Client: The target is corrinoid adenosyltransferase from Deferribacterales.

Target sequence: MSIATGKGDFGNTSLFTGEKISKADLKVETYGTGDELISFLGWLKHDAKYFADFIEWVQIKLYKMNAVLASSVETKKNECVDNFKEDKQYSLDFFLSELEKEYGRLDGFIIPSETLSASKADICRSICRRFERRVISLSAHEKIDKEILIFINRLSDVLFMMARVMAKREGGTTYGFKRTDT

Starting minibinder sequence: GNEGKKKLSFEELLALAREYILEARAEGNDLGPEELFKAFRAKLINEGYDVKNDLEAFLAFFAVFRALNQ

Backbone model:
């Protein structure tokens, strides 16, 4: 009787269709996606030329973020949050503005396949967006420092523009559609 | 327009950034990396280098800044 009334909900949530998803499984999926992103950034970094140092810094920030997401003990979690926040050697906003200065403004939809380097960065962006969705879902069940969410959100914009700059420098062909002005 | 301005290679930017950051620290300059880079870029522009919209200057500076903080 107690299993039907309480234990099914401890560490588990009901799916919309009646399936259960463990809260612990969501937590593992979240920092697992962070680990996946770190690995693919490593793959990108080897082809990134002058961007390699920035990418390494992002990997370090994501490692520190994952320590927060993996922590269950509140005191240790707070220490991990402080460690993540104190690393401010880059500003994503400032870097994004520098990328926009080189590339210029986007005018329309881009199909991501311009060059190999840009394709790797676009994959990293897609994983980053999935990571953000996982963190947002986790935030319904535990407190997540808003600087984590701000970082992930802005990182996807940086990766998008970095891919465009990489492709432009490599002479890649942009394929896409113009935005309609109506 | 910019006929007198020199273009810097990435290697030259690394060397100039290293010199600038080490000198700034020796003088007790307490600027964060973003503001220090803006000062570095302004100095190079005033010296006649073509770095106003040079992403490589940004990338070289921050690579050196991080290396010197390690």
């Amino acid at each position: 009787m107690s299993i039907a009334t309480g234990k099914g909900d401890f560490g588990n949530t009901s799916l919309f269709t009646g399936e259960k998803i463990s809260k612990a499984d969501l937590k593992v999926e979240t920092y697992g996606t962070g680990d996946e992103l770190i690995s693919f950034l490593g793959w990108l970094k080897h082809d990134a030329k002058y961007f390699a140092d920035f990418i390494e810094w992002v990997q370090i920030k994501l490692y520190k973020m994952n320590a927060v997401l993996a922590s269950s003990v509140e005191t240790k979690k707070n220490e991990c949050v402080d460690n993540f926040k104190e690393d401010k050697q880059y500003s994503l906003d400032f870097f994004l503005s520098e990328l926009e200065k080189e590339y210029g403004r986007l005018d329309g939809f881009i199909i991501p396949s311009e060059t190999l380097s840009a394709s790797k960065a676009d994959i990293c962006r897609s994983i980053c967006r999935r990571f953000e969705r996982r963190v947002i879902s986790l935030s319904a069940h535990e407190k997540i420092d808003k600087e984590i969410l701000i970082f992930i959100n802005r990182l996807s914009d940086v990766l998008f523009m970095m891919a465009r700059v990489m492709a432009k420098r490599e002479g890649g062909t942009t394929y896409g559609f113009k935005r309609t002005d109506t | 327009g910019n006929e007198g301005k020199k273009k810097l290679s990435f290697e030259e930017l690394l060397a100039l950034a290293r010199e600038y950051i080490l000198e700034a620290r020796a003088e007790g300059n307490d600027l964060g990396p973003e503001e220090l880079f803006k000062a570095f870029r302004a100095k190079l522009i005033n010296e006649g280098y073509d770095v106003k919209n040079d992403l490589e200057a940004f990338l070289a500076f921050f690579a050196v800044f991080r290396a010197l903080n390690q």

Consultant: Every structure and binding outcome here comes from computed predictions rather than measurements.

Client: With the starting design as the reference, what does the binder swap F62N do?

Consultant: Predicted binding is weaker. F62, on the binder's third helix, rests against the target's Y90 and F94. Asparagine is small and polar, probably a poor partner for those rings, and the mutant has no reliably predicted position on the target.

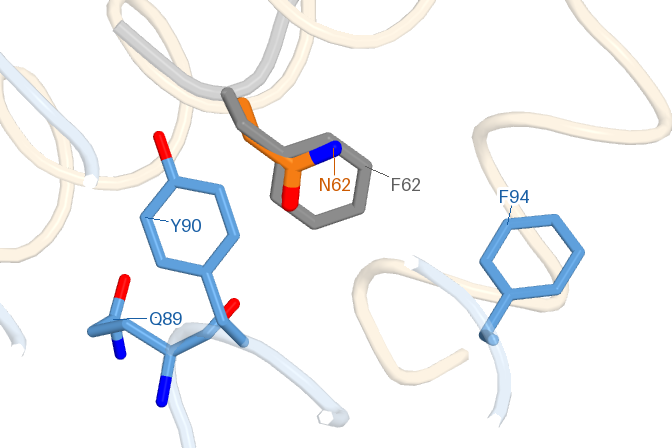
Binder swap F62N near target Q89, Y90 and F94, with the old side chain gray, the new one orange and target residues blue. Each close-up shows one of several predicted models, with close polar atoms joined by dashes; a bond that most other predictions lack is treated as absent in the text.

Client: What about F58N, one turn earlier on that helix?

Consultant: It ranks far worse than the reference. Binder F58 lies against target Y90, F94, F95 and E98, a largely aromatic patch. The mutant's placement is uncertain, but a likely cost is burying an amide that gives up hydrogen bonds to water and gets little back.

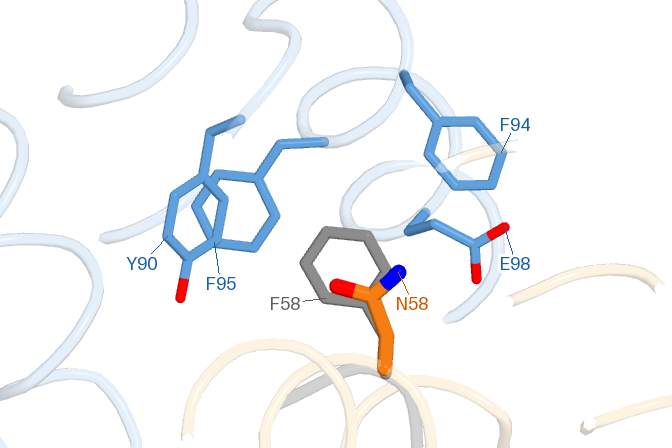
F58N laid onto the reference pose, with target Y90, F94, F95 and E98.

Client: And F58D?

Consultant: Computed binding goes down sharply, and no dependable binding mode emerges. In the reference arrangement, aspartate would put a negative charge among the target's rings and near its acidic E98. Both the lost hydrophobic surface and that charge may contribute.

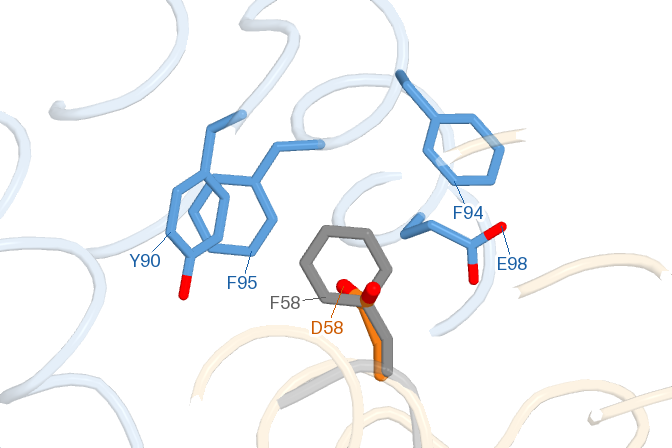
F58D overlaid on the reference pose beside target Y90, F94, F95 and E98.

Client: How does Q70R fare, at the binder's C-terminus?

Consultant: It is predicted to be neutral. Q70 has no consistent partner on the target, whereas arginine forms salt bridges with target D53 and E56. Binder R66 already pairs with both acids, so another positive charge on a loose chain end may add little. The reference keeps Q70.

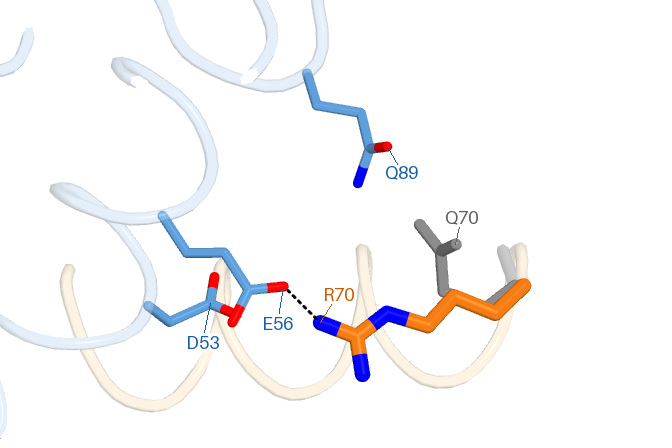
Q70R with target D53, E56 and Q89.

Client: What happens with L55N?

Consultant: This mutant is a much poorer predicted binder. L55, at the start of the binder's third helix, nestles against target F51, E98, L99 and E102. Asparagine is similar in size but polar, which suggests that the site needs a hydrocarbon side chain. The new complex is too uncertain for its contacts to be read.

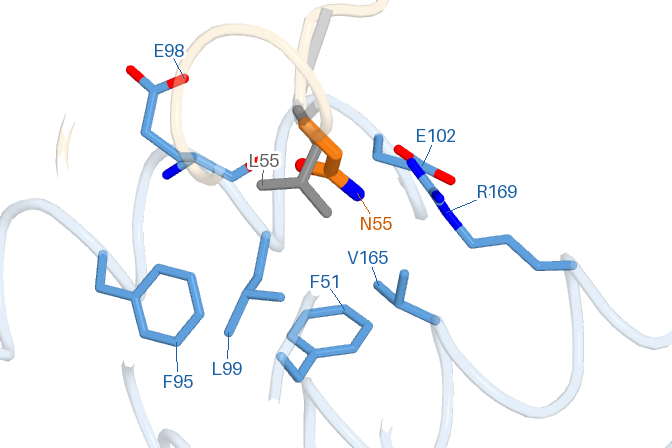
L55N placed on the reference pose, with target residues including F51, E98, L99 and E102.

Client: On the binder's second helix, what does F37H do?

Consultant: It ranks about the same, so F37 stays. Histidine touches target F94 just as phenylalanine does, which may be why the more polar ring is tolerated. Elsewhere, binder F62 trades target F94 for D53, F54 and W57, and binder R66 stops packing against target D53, with no evident net benefit.

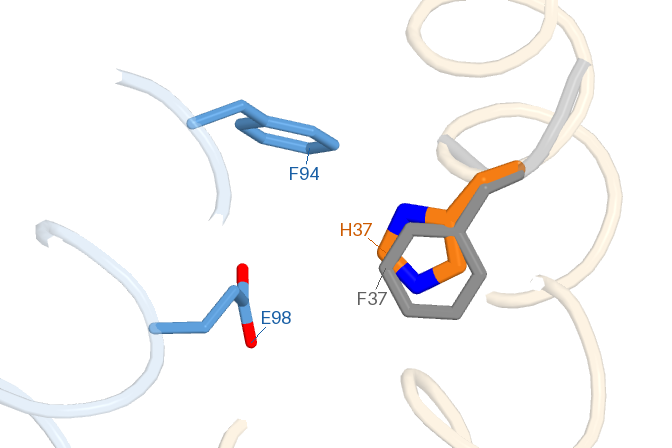
F37H beside target F94 and E98.

Client: And R41Q, a turn further along?

Consultant: That swap is predicted to be deleterious. Binder R41 makes a salt bridge with target E98, although it also sits near the positive charge of target K101. Uncharged glutamine leaves the binder without a convincing placement, so the bridge seems to be worth more than relief from that repulsion.

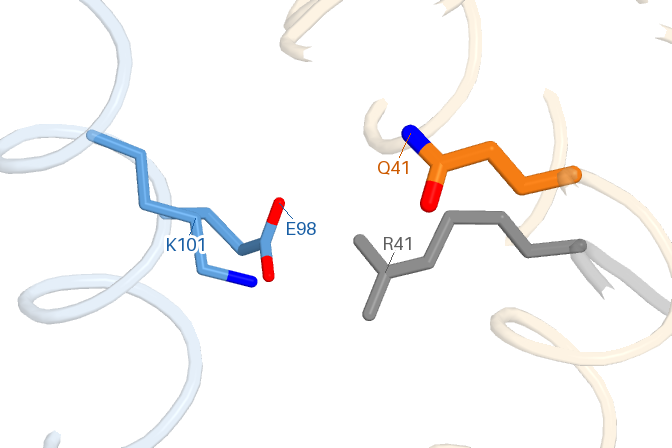
R41Q with target E98 and K101.

Client: How about F10L, on the first helix?

Consultant: Predicted binding is far weaker. Binder F10 leans on target Y50, and with leucine the complex is no longer predicted with confidence. Being hydrophobic is apparently not enough here. The ring's reach or flat face may matter, or it may support the binder's own fold.

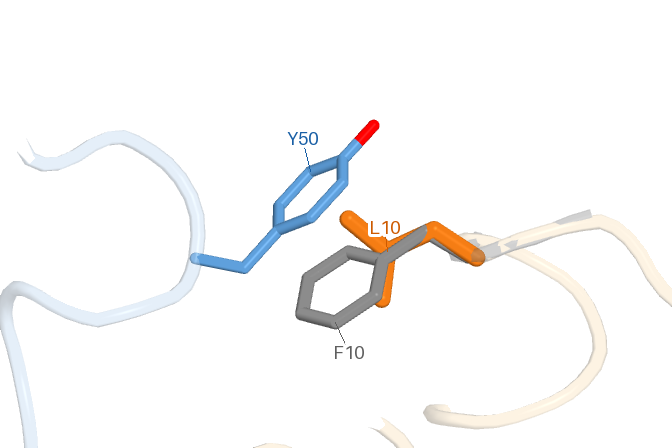
F10L superimposed on the reference pose next to target Y50.

Client: What does reversing a charge with E34K do?

Consultant: The mutant ranks worse, and how it sits on the target is unclear. E34, on the binder's second helix, touches target F94 but has no salt bridge to the target to lose, so its contacts offer no clear explanation.

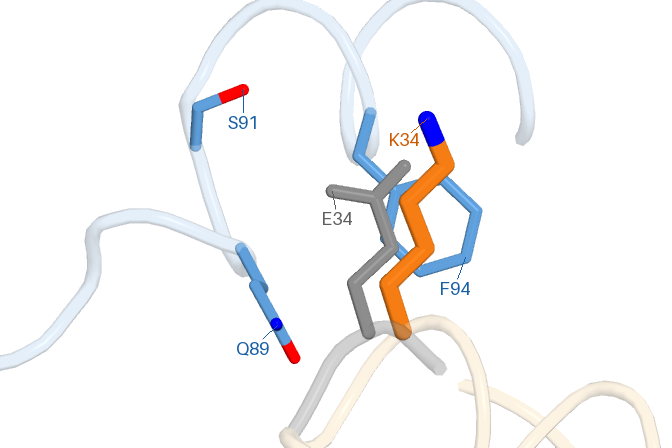
E34K near target Q89, S91 and F94.

Client: Back at binder position 37, what about F37L?

Consultant: Computed binding is essentially unchanged, and the swap is not kept. Leucine still meets target F94. Binder K38 and F62 lose that ring, with F62 now touching target F54 and W57. Binder N69 gains target Q89, while binder R66 loses its packing against target D53. Position 37 seems tolerant, since phenylalanine, histidine and leucine all serve about equally.

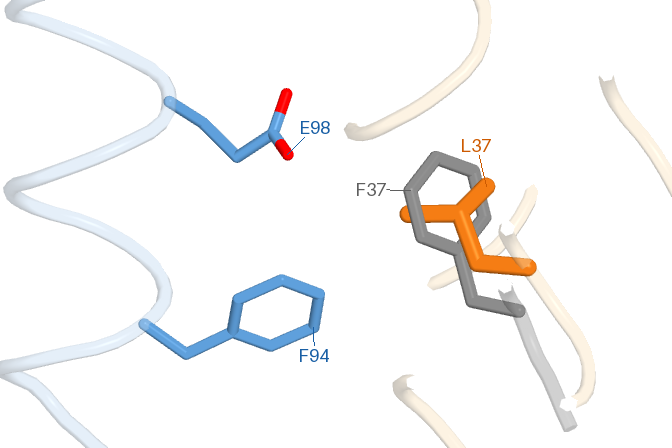
F37L alongside target F94 and E98.

Client: What comes of L55I?

Consultant: Predicted binding is stronger, and this mutant becomes the reference. Isoleucine keeps leucine's contacts with target F51, E98, L99 and E102, adds F95, and makes a backbone hydrogen bond to E102. In the adjoining binder loop, N53 now touches target K101, and D54 forms a salt bridge with target R169, though it also approaches the like-charged E102. Branching closer to the backbone may fit this hydrophobic site better and help seat the loop.

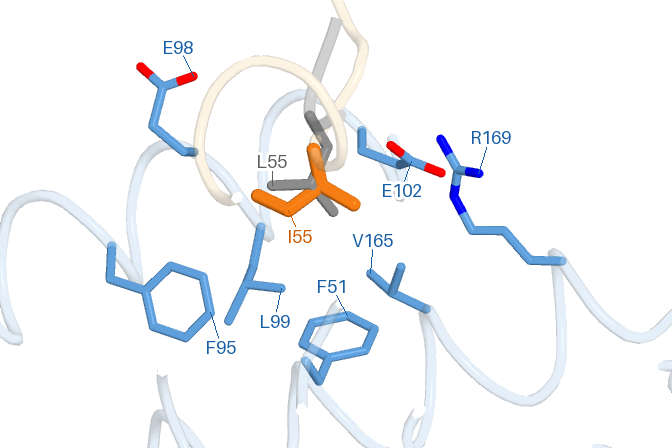
L55I among target residues including F51, F95, E98, L99 and E102.

Client: With I55 in place, how does the binder swap E56R do?

Consultant: It ranks better and is carried forward with I55. Both side chains, early in the third helix, lie against target Y50 and R169. Glutamate also forms a salt bridge with R169, whereas arginine puts a like charge beside it. Charge alone would favor glutamate, so the contacts do not account for the gain.

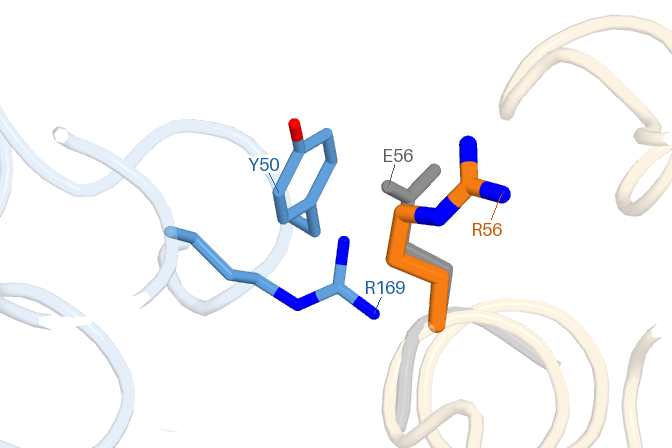
Binder swap E56R with target Y50 and R169.

Client: What does F58V do on that background?

Consultant: The swap is predicted to be neutral, and the reference retains F58. Valine holds on to target F95 and E98 but no longer reaches Y90 or F94. Set against the large losses with asparagine and aspartate, this suggests that nonpolar character matters more here than a ring, although those swaps are on the starting background.

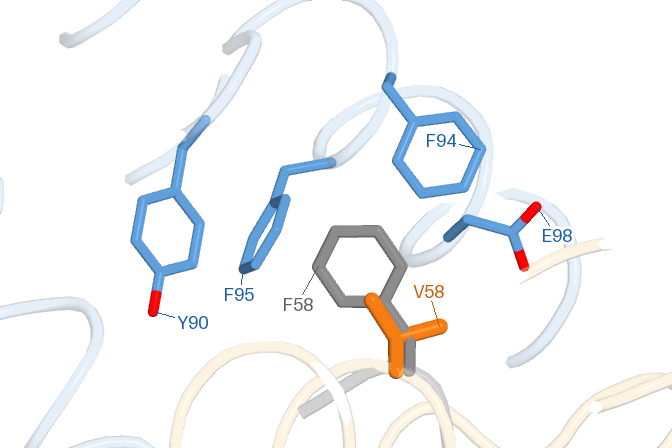
F58V facing target Y90, F94, F95 and E98.

Client: And R41N?

Consultant: Computed binding goes down. The salt bridge to target E98 disappears, and the short asparagine finds no lasting contact in its place. Binder F62 also loses touch with target F94. As with glutamine, a neutral amide seems unable to stand in for a long, positive side chain.

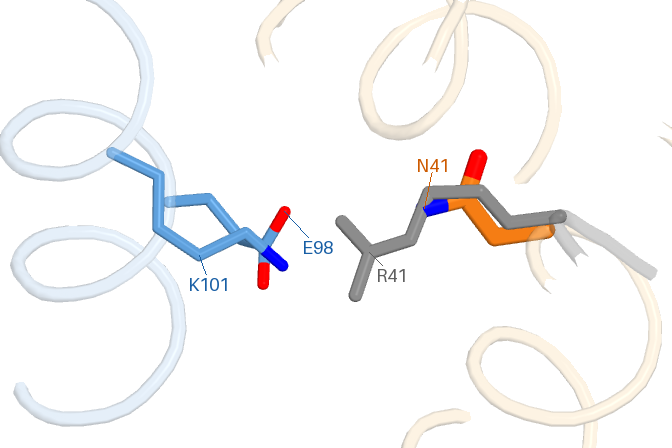
R41N near target E98 and K101.

Client: How does F65R compare with the reference?

Consultant: It is a better predicted binder, so R65 joins I55 and R56 in the reference. F65, late in the binder's third helix, makes no regular contact with the target, while arginine donates a hydrogen bond to Q89 in a target loop. That new polar contact plausibly explains the gain, even though binder I55 loses its contact with target F51.

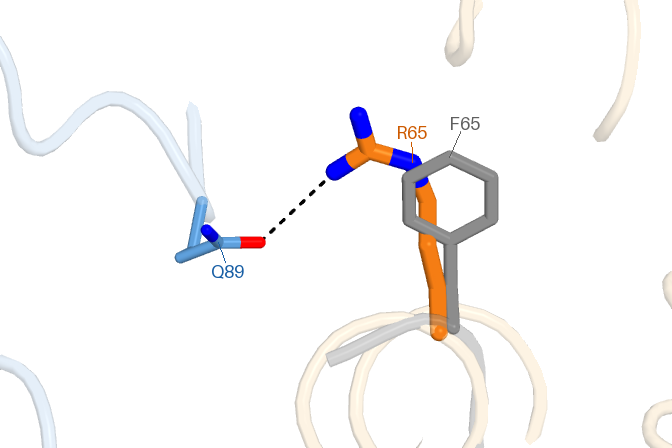
F65R beside target Q89.

Client: What is the result for E34L?

Consultant: It ranks far worse. Leucine touches target F94 as glutamate does, binder K52 gains a backbone hydrogen bond to target K101, and binder I55 regains target F51. None of that explains the drop. An aromatic neighbor evidently does not guarantee that a hydrophobic swap will help.

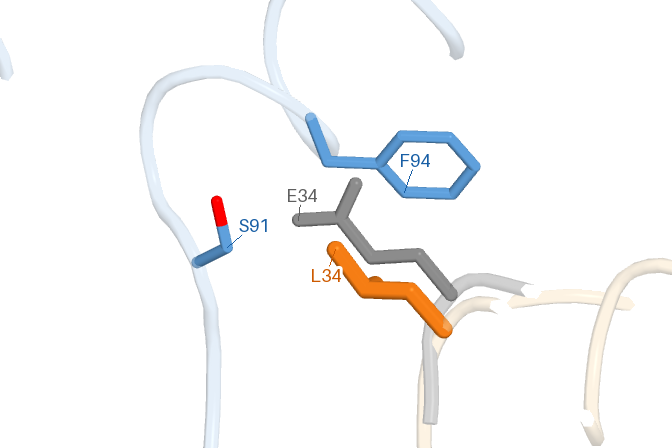
E34L with target S91 and F94.

Client: What if R56E restores the binder's starting glutamate?

Consultant: Predicted binding stays about level, and R56 remains. Glutamate keeps the packing against target Y50 and R169 and recovers the salt bridge with R169. Arginine's earlier advantage does not show with R65 present, so there is no consistent charge preference at this position.

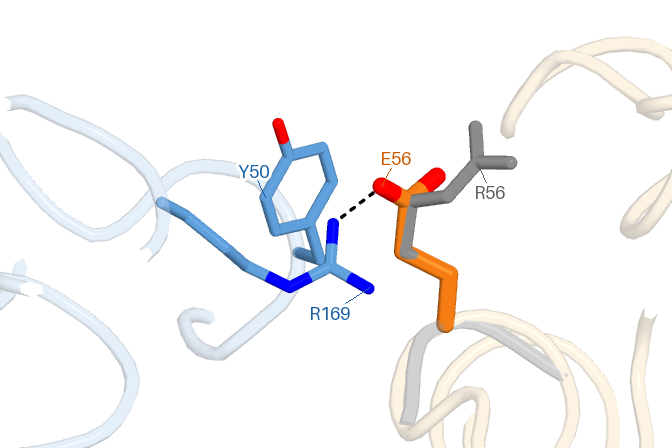
R56E next to target Y50 and R169.

Client: And R41N, now that the reference carries R65?

Consultant: It is again predicted to be deleterious. Asparagine gives up the salt bridge to target E98 and has no stable partner of its own. Binder R65 picks up a hydrogen bond to the backbone of target Q89, but that apparently does not compensate, and R41 stays.

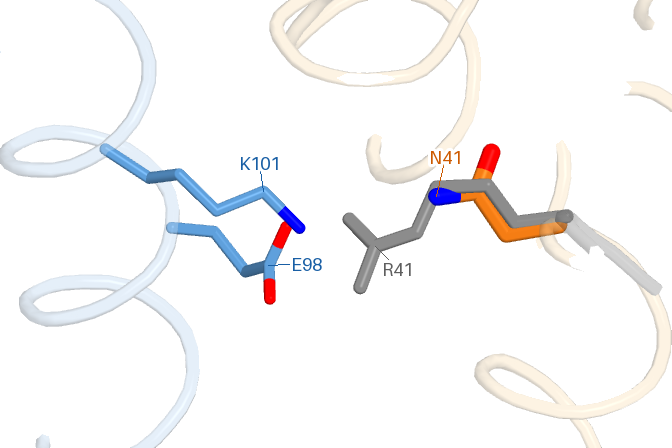
R41N shown with target E98 and K101.

Client: Which design ranks best overall?

Consultant: The one carrying L55I, E56R and F65R. Its predicted binding is far stronger than the starting design's, and its interface is modelled with confidence.

Its sequence: GNEGKKKLSFEELLALAREYILEARAEGNDLGPEELFKAFRAKLINEGYDVKNDIRAFLAFFAVRRALNQ

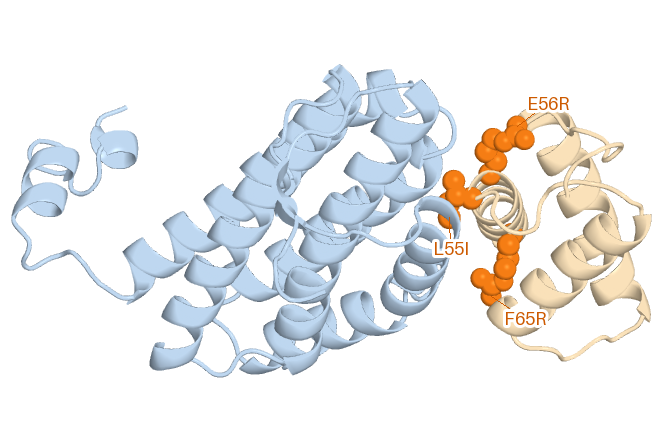
The whole final complex, with the target pale blue, the binder pale orange and the side chains that differ from the start as orange spheres.

Client: So what does this target want from a binder?

Consultant: The predictions favor a nonpolar face on the binder's third helix, laid against target Y90, F94, F95 and L99. On the binder, that means isoleucine ahead of leucine at 55, phenylalanine or valine at 58, and phenylalanine at 62, plus phenylalanine at 10 against target Y50. Around that core, they favor arginine at 41 to pair with target E98 and arginine at 65 to reach target Q89. Binder L59, against target Y50, F51 and F95, and binder R66, paired with target D53 and E56, also belong to the modelled interface, though no swap tests them.

Binder position 37 accepts histidine or leucine, arginine at 70 adds little, and arginine at 56 helps in only one of two backgrounds. The predictions argue against asparagine at 55, 58 or 62, aspartate at 58, leucine at 10, neutral amides at 41, and replacing the binder's E34 with lysine or leucine.